Changing a minibinder against a Clostridium YopX domain protein

The target is a YopX protein domain-containing protein from Clostridium.

Target sequence: MRDHFKFKIYHKSLKKSFFVTSIDYKNNIVCYENGDKTLEVSFENIIMLMPTGIYDSKNNEIYEGDVITYQSNSLSPKKVSTVIYENGCFMTKLLLSKQLEARAKKDNIDNDIFTDLLFLATTANYKPIKIIGNIFTYNYDKNSKKAKTTKLTI

Starting binder: MVKPSEEELYEAAKVLSILERAQSEDATEEDETEAIFADVRAEKVAKSLGMSYDELFEAAEEYAKRNS

Folding the sequences together gives this model.
């Protein structure tokens, strides 16, 4: 219970995430650890990231802005999703390839079908949830193309 | 929970076929894209029926065997 209140920040200038050690709302400053140093940064240069209270298969807590992968069963495709906070709940939002984005737009598909409760992803038994990055640095098309090229060169 | 119609079972069986094709060694990028889209649609169908995704797929497999 106590650990799910441990915040992260994304430091806009350093382009890295850090665990928060203190928040000063009076002065709008967050303290964070970088290695063995404790440093300060103003609110305007960060994005605050909430802990979800849900853990991946390696027992790492999932945070808002994380990119996760999971696979419900052997037939379902492996999904890559971002973790968002919407309507009072932590949700998954499916990351779409350029092809799928174009098709969804062409077919006038409601984007709501690509979101679901984060808790439901914890029921994936075939390949349980794994954190693979965060929305600030993840490149879906690069990773998708690299995997495809490797598959095709056998 | 609502029992799926024959039409819903037929459509779910088509989704299974699409998913299986995407698992093949010669699957293309289009095959994999189709599988993602079919998977998302089938998940919505299962929710509308009050079924788990696995329950819908089990029913669709049984339907496909009866009609193979």
């Amino acid at each position: 219970m106590r650990d799910h209140f441990k915040f992260k920040i994304y430091h806009k200038s350093l382009k890295k995430s850090f665990f928060v050690t203190s928040i000063d709302y009076k002065n709008n400053i967050v303290c964070y650890e970088n290695g063995d140093k404790t440093l300060e940064v103003s609110f305007e240069n960060i994005i605050m990231l909430m802990p979800t209270g849900i853990y991946d298969s390696k027992n790492n807590e999932i945070y808002e802005g994380d990119v996760i992968t999971y696979q419900s069963n052997s037939l379902s495709p492996k999904k890559v999703s971002t973790v968002i906070y919407e309507n009072g709940c932590f949700m998954t939002k499916l990351l779409l390839s350029k092809q799928l984005e174009a098709r969804a737009k062409k077919d006038n598909i409601d984007n709501d079908i690509f979101t679901d409760l984060l808790f439901l992803a914890t029921t994936a038994n075939y390949k349980p949830i794994k954190i693979i990055g965060n929305i600030f640095t993840y490149n879906y098309d690069k990773n998708s193309k690299k995997a495809k090229t490797t598959k095709l060169t056998i | 929970m609502v029992k799926p119609s024959e039409e819903e079972l037929y459509e779910a069986a088509k989704v299974l076929s699409i998913l299986e094709r995407a698992q093949s060694e010669d699957a293309t990028e289009e095959d994999e894209t189709e599988a993602i889209f079919a998977d998302v649609r089938a998940e919505k169908v299962a929710k509308s029926l009050g079924m788990s995704y696995d329950e819908l797929f089990e029913a669709a497999e049984e339907y496909a065997k009866r009609n193979s």

All structures and binding effects here are computed predictions, not measurements.

Q: What is the predicted effect of Q23L on binding?

A: Neutral. On the binder's first helix, Gln23 hydrogen-bonds to the backbone of the target's Ser74. Leucine gives that up to rest against the target's Leu75 and Lys151, apparently an even trade. The starting binder remains the working design.

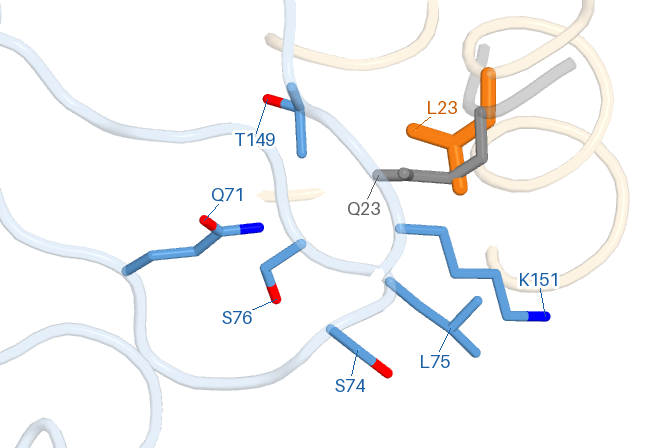
Q23L near the target's Ser74, Leu75 and Lys151, with the old side chain gray, the new one orange and target residues blue. Only one of the repeated predictions is pictured each time, with dashes for its possible hydrogen bonds; a bond that most other predictions lack is treated as absent in the text.

Q: Is E30Q/E32P predicted to be beneficial, detrimental or neutral?

A: Detrimental, by a lot, so both changes are dropped. These second-helix glutamates form salt bridges with the target's Arg103 and Lys151, respectively. The variant cannot be placed reliably. Lost charges and a helix-disrupting proline are both plausible causes.

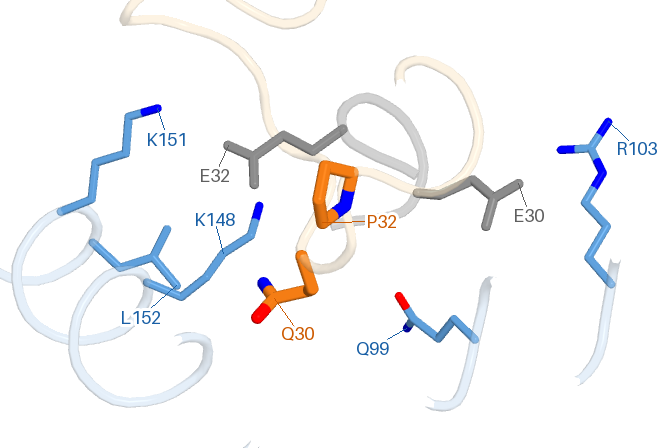
E30Q/E32P laid onto the earlier design's pose, near the target's Arg103 and Lys151.

Q: Does E20P make for a weaker predicted binder?

A: Yes, weaker, and it is discarded. The binder's Glu20 only grazes the target's Leu75, yet the variant's pose is uncertain. Proline lacks the backbone hydrogen a helix needs, so it may distort the first helix.

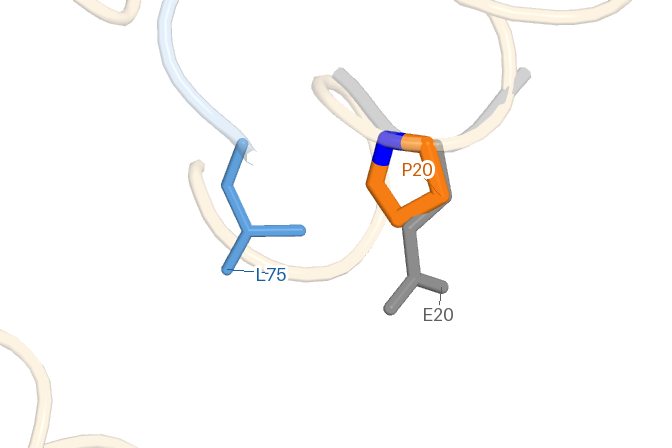
E20P beside the target's Leu75.

Q: What does E29R do to predicted binding?

A: Very little, and it is not kept. Glu29, on the binder's second helix, brushes the target's Gln99, and arginine just skims Gln99 and Leu152. Nearby, the target's Arg103 loses its salt bridge with binder Glu34 but meets binder Phe37.

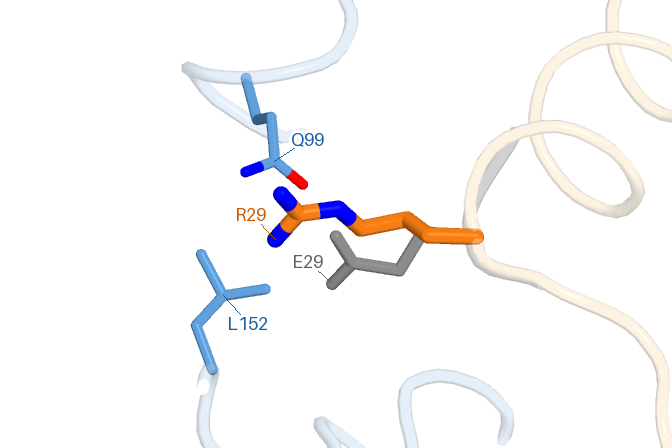
E29R near the target's Gln99 and Leu152, with the old binder laid onto the new pose.

Q: Which label fits the prediction for T33Q: beneficial, detrimental or neutral?

A: Neutral. Glutamine preserves the second-helix threonine's contact with the target's Leu100 and adds a hydrogen bond to its Arg103. That bond may be worth little when water can serve as a partner instead. Thr33 stays.

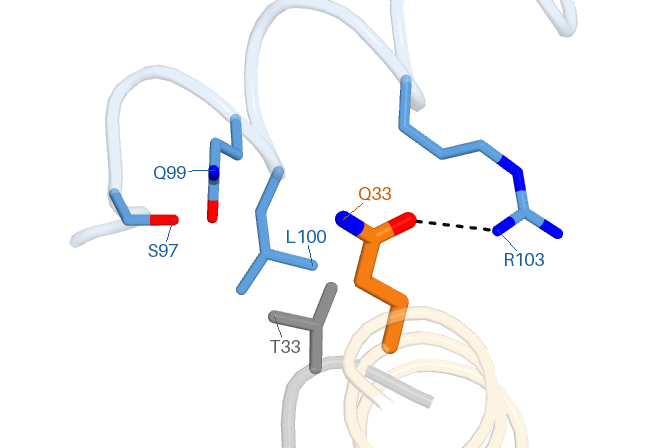
T33Q with the target's Leu100 and Arg103.

Q: Is the binder expected to be weaker with D39S/Y53L?

A: No, about equivalent, and neither is adopted. Binder Asp39 hydrogen-bonds to the target's Ser76, touches Pro77 and forms a salt bridge with Lys79. Serine still touches Pro77 and hydrogen-bonds to Lys79, perhaps an adequate substitute. On the third helix, both tyrosine and leucine at 53 make only glancing contact around the target's Asn73 and Ser76.

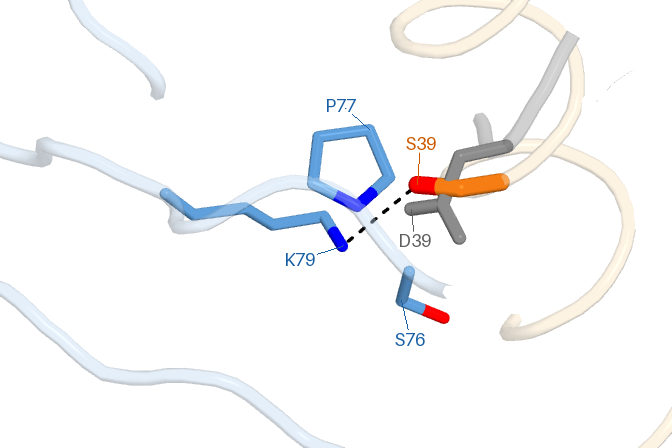
D39S with the target's Ser76, Pro77 and Lys79.

Q: How does L19A/E32Q affect modelled binding?

A: Negatively, so the pair is dropped. The binder's Leu19 lies against the target's Leu75, and its Glu32 pairs with the target's Lys151. The changes shrink a hydrophobic side chain and remove a charge. With no dependable pose, either could be responsible.

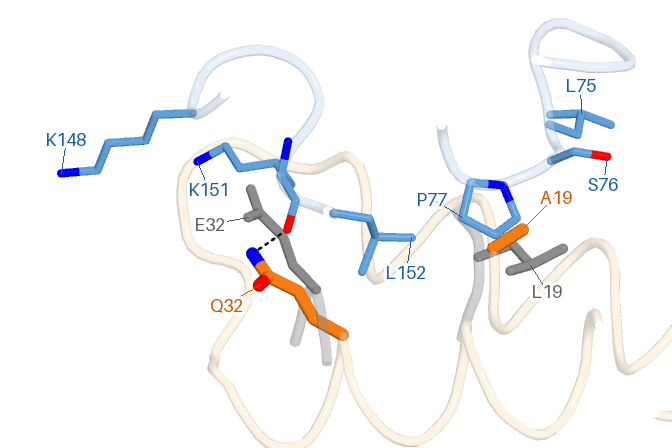
L19A/E32Q near the target's Leu75 and Lys151.

Q: Does T33L come out beneficial, detrimental or neutral in the prediction?

A: Neutral, and it is not kept. Leucine touches the target's Gln99 as well as the Leu100 that threonine already reaches. With polar and hydrophobic side chains faring alike, binder position 33 seems permissive.

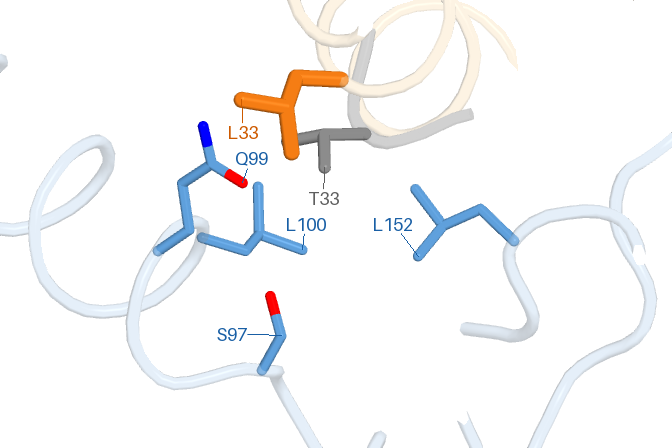
T33L with the target's Gln99 and Leu100.

Q: Would A27V weaken predicted binding?

A: No, it is much the same, and Ala27 stays. Neither side chain in this binder loop holds a contact with the target. Elsewhere, binder Gln23 loses its hydrogen bond while the second helix gains contacts with the target's Gln99 and Arg103, to no net benefit.

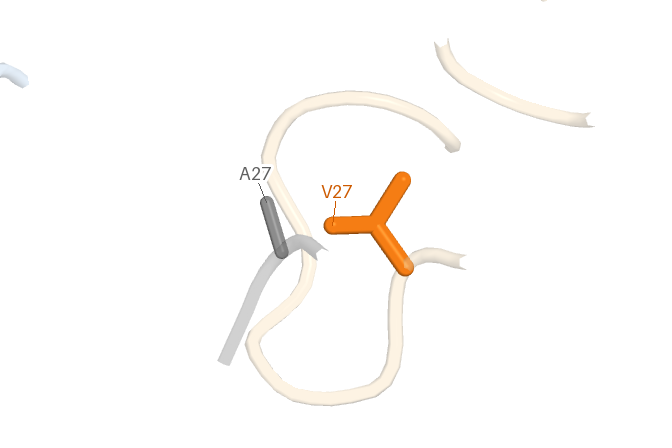
A27V, with no target residue close enough to draw.

Q: What is the computed effect of Q23E/V40G?

A: Negative, and this round leaves the working design unchanged. Glutamate cannot normally donate a hydrogen bond to the target's Ser74 backbone as glutamine can. Glycine removes the side chain that meets the target's Ile113 and Phe114, and may loosen the second helix. The pose is uncertain, and the two effects cannot be separated.

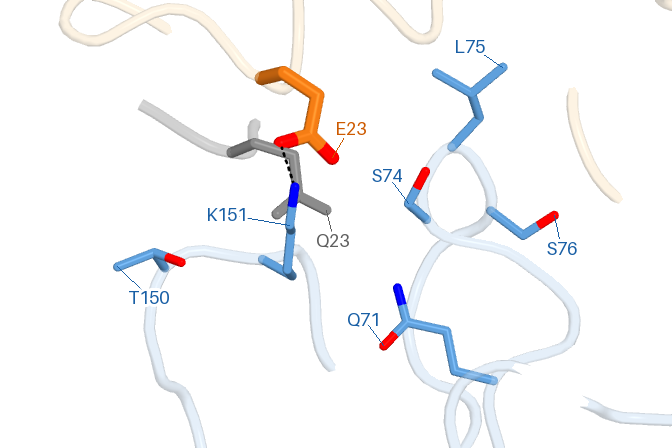
Q23E near the target's Ser74 and Leu75.

Q: Choose a predicted label for D54S: beneficial, detrimental or neutral?

A: Beneficial, and it enters the working design. On the binder's third helix, Asp54 hydrogen-bonds to the target's Asn73, whereas serine bonds to the backbone of Ser72. Binder Phe57 now meets the target's Asn73, and binder Glu20 its Leu75. A small, uncharged side chain may let this target loop settle closer. Further off, binder Phe37 shifts from the target's Leu100 to Arg103, which loses its bridge with binder Glu34.

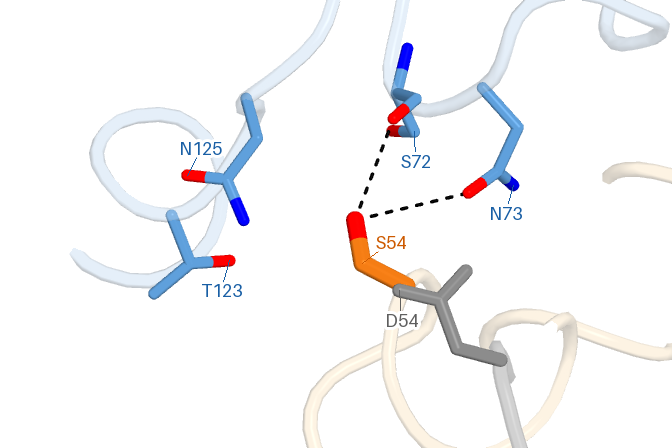
D54S with the target's Ser72, Asn73 and Asn125.

Q: Does F37M/K47H leave the binder weaker in the model?

A: No, stronger, and both changes are carried forward. Binder Phe37 contacts the target's Arg103, Ala104, Ile109 and Phe114, while flexible methionine reaches Leu100, Ile109, Ile113 and Phe114. Further along the second helix, histidine replaces lysine's salt bridge to the target's Asp116 with a hydrogen bond, still touching Leu120. The bridge from binder Glu34 to the target's Arg103 also returns. This round alone cannot apportion the credit.

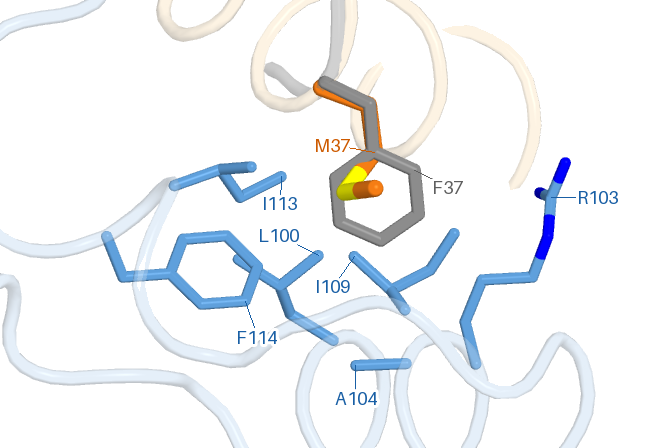
F37M among the target's Leu100, Ile109, Ile113 and Phe114.

Q: What is the expected effect of E32D on binding?

A: Neutral. In the current working design, binder Glu32 has no lasting target contact, and the shorter aspartate finds none either. Glutamate stays.

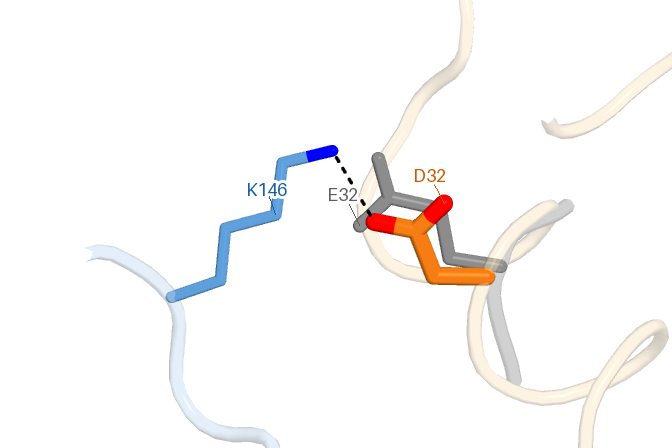
E32D near the target's Lys146.

Q: Is K44T/H47Y modelled as beneficial, detrimental or neutral?

A: Strongly detrimental, so both are rejected. Binder Lys44 lies along the target's Ile113 and hydrogen-bonds to the backbone of Asp112 and Thr115. Threonine, probably too short, loses all of this. Tyrosine at 47 touches the target's Leu117 and Leu120 but forfeits the hydrogen bond to Asp116. Binder Ser54 also lets go of the target's Ser72. The lost polar contacts probably matter, though neither change is tested alone.

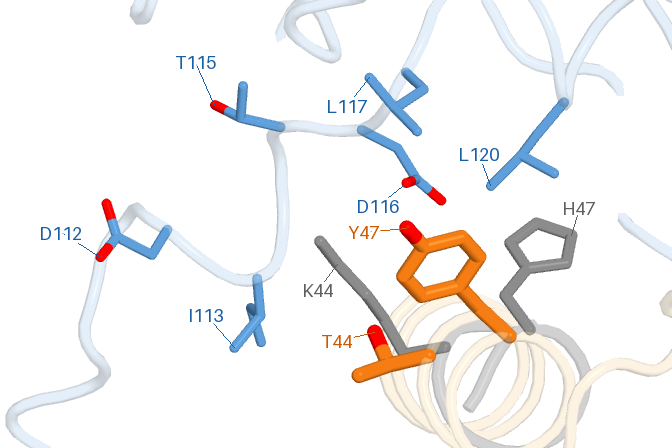
K44T/H47Y with the target's Asp112, Ile113, Thr115, Asp116 and Leu120.

Q: Is M37F predicted to give a weaker binder?

A: No, a stronger one, and it joins the working design. The restored ring returns to the target's Arg103, Ala104, Ile109 and Phe114, a largely hydrophobic patch it may fill better than methionine does. Binder Glu32, Ile36 and Glu43 gain contacts with the target's Leu152, Ile154 and Ser72, respectively, though bonds to its Gln99 and Arg103 lapse. Since phenylalanine does better here, the earlier paired gain points to K47H.

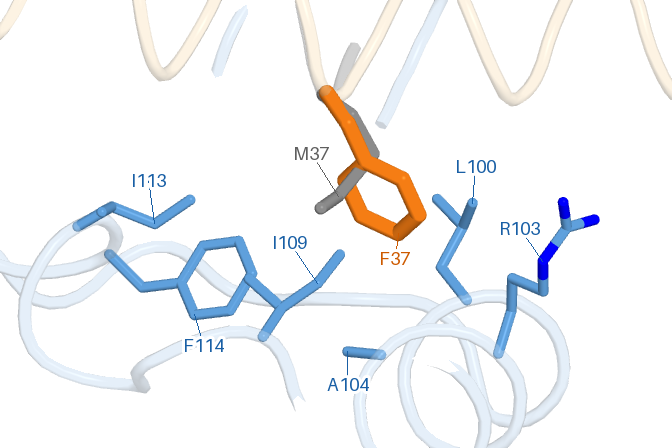
M37F among the target's Arg103, Ala104, Ile109 and Phe114.

Q: What effect does V45I have on predicted binding?

A: A negative one, so Val45 stays. Neither residue at this second-helix position keeps in touch with the target, and binder Lys44 even gains a hydrogen bond to the target's Asp112 backbone. The contacts do not explain the decline.

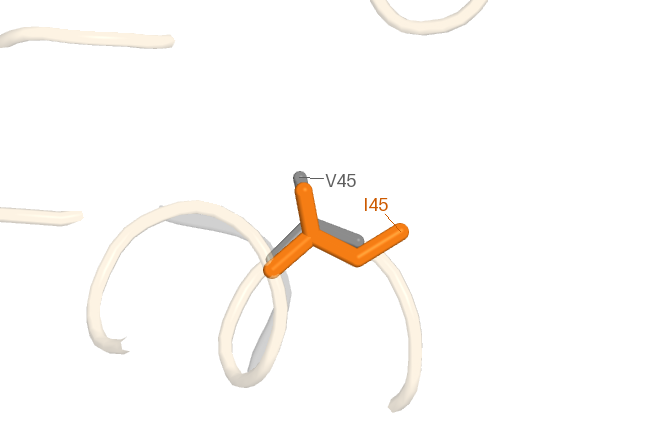
V45I, with no target residue near enough to show.

Q: Beneficial, detrimental or neutral: what is predicted for E58N?

A: Neutral, and it is not adopted. Neither side chain at this third-helix position engages the target steadily, which probably makes the lost charge unimportant.

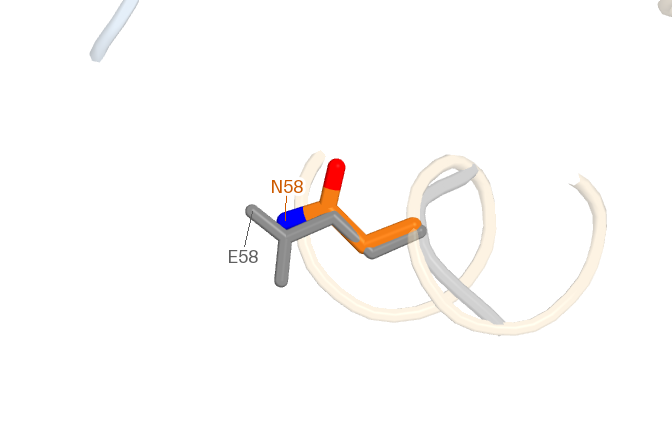
E58N, with no target residue within drawing range.

The best design overall is the starting binder with K47H/D54S. It has a confidently modelled interface and is predicted to bind far better than the start.

Final sequence: MVKPSEEELYEAAKVLSILERAQSEDATEEDETEAIFADVRAEKVAHSLGMSYSELFEAAEEYAKRNS

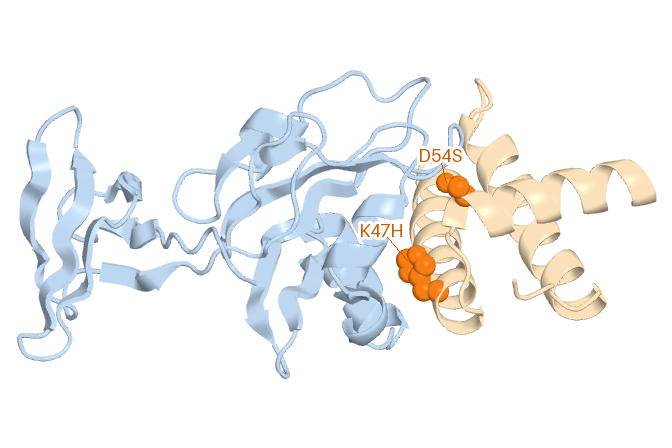
The final complex, with the target pale blue, the binder pale orange and side chains that differ from the start as orange spheres.

The predictions favor a hydrophobic center on the binder's second helix: Phe37 against the target's Arg103, Ala104, Ile109 and Phe114, with Ile36 by Leu100 and Val40 by Ile113 and Phe114. They also favor histidine at 47, bonding to the target's Asp116 beside Leu120, and a small, neutral serine at 54, bonding to its Ser72 backbone.

Around these, the best model keeps binder Leu19 against the target's Leu75, a long Lys44 reaching its Thr115 backbone, and acidic side chains at binder positions 30, 39 and 43 facing its Arg103 and Lys79. Their individual worth is not isolated, and serine at 39 is tolerated alongside Y53L.

The changes tried singly at binder positions 23, 27, 29, 32, 33 and 58 make little predicted difference. The predictions argue against helix prolines and isoleucine at 45 and, from paired changes only, against shrinking Leu19, Val40 or Lys44 or putting tyrosine at 47.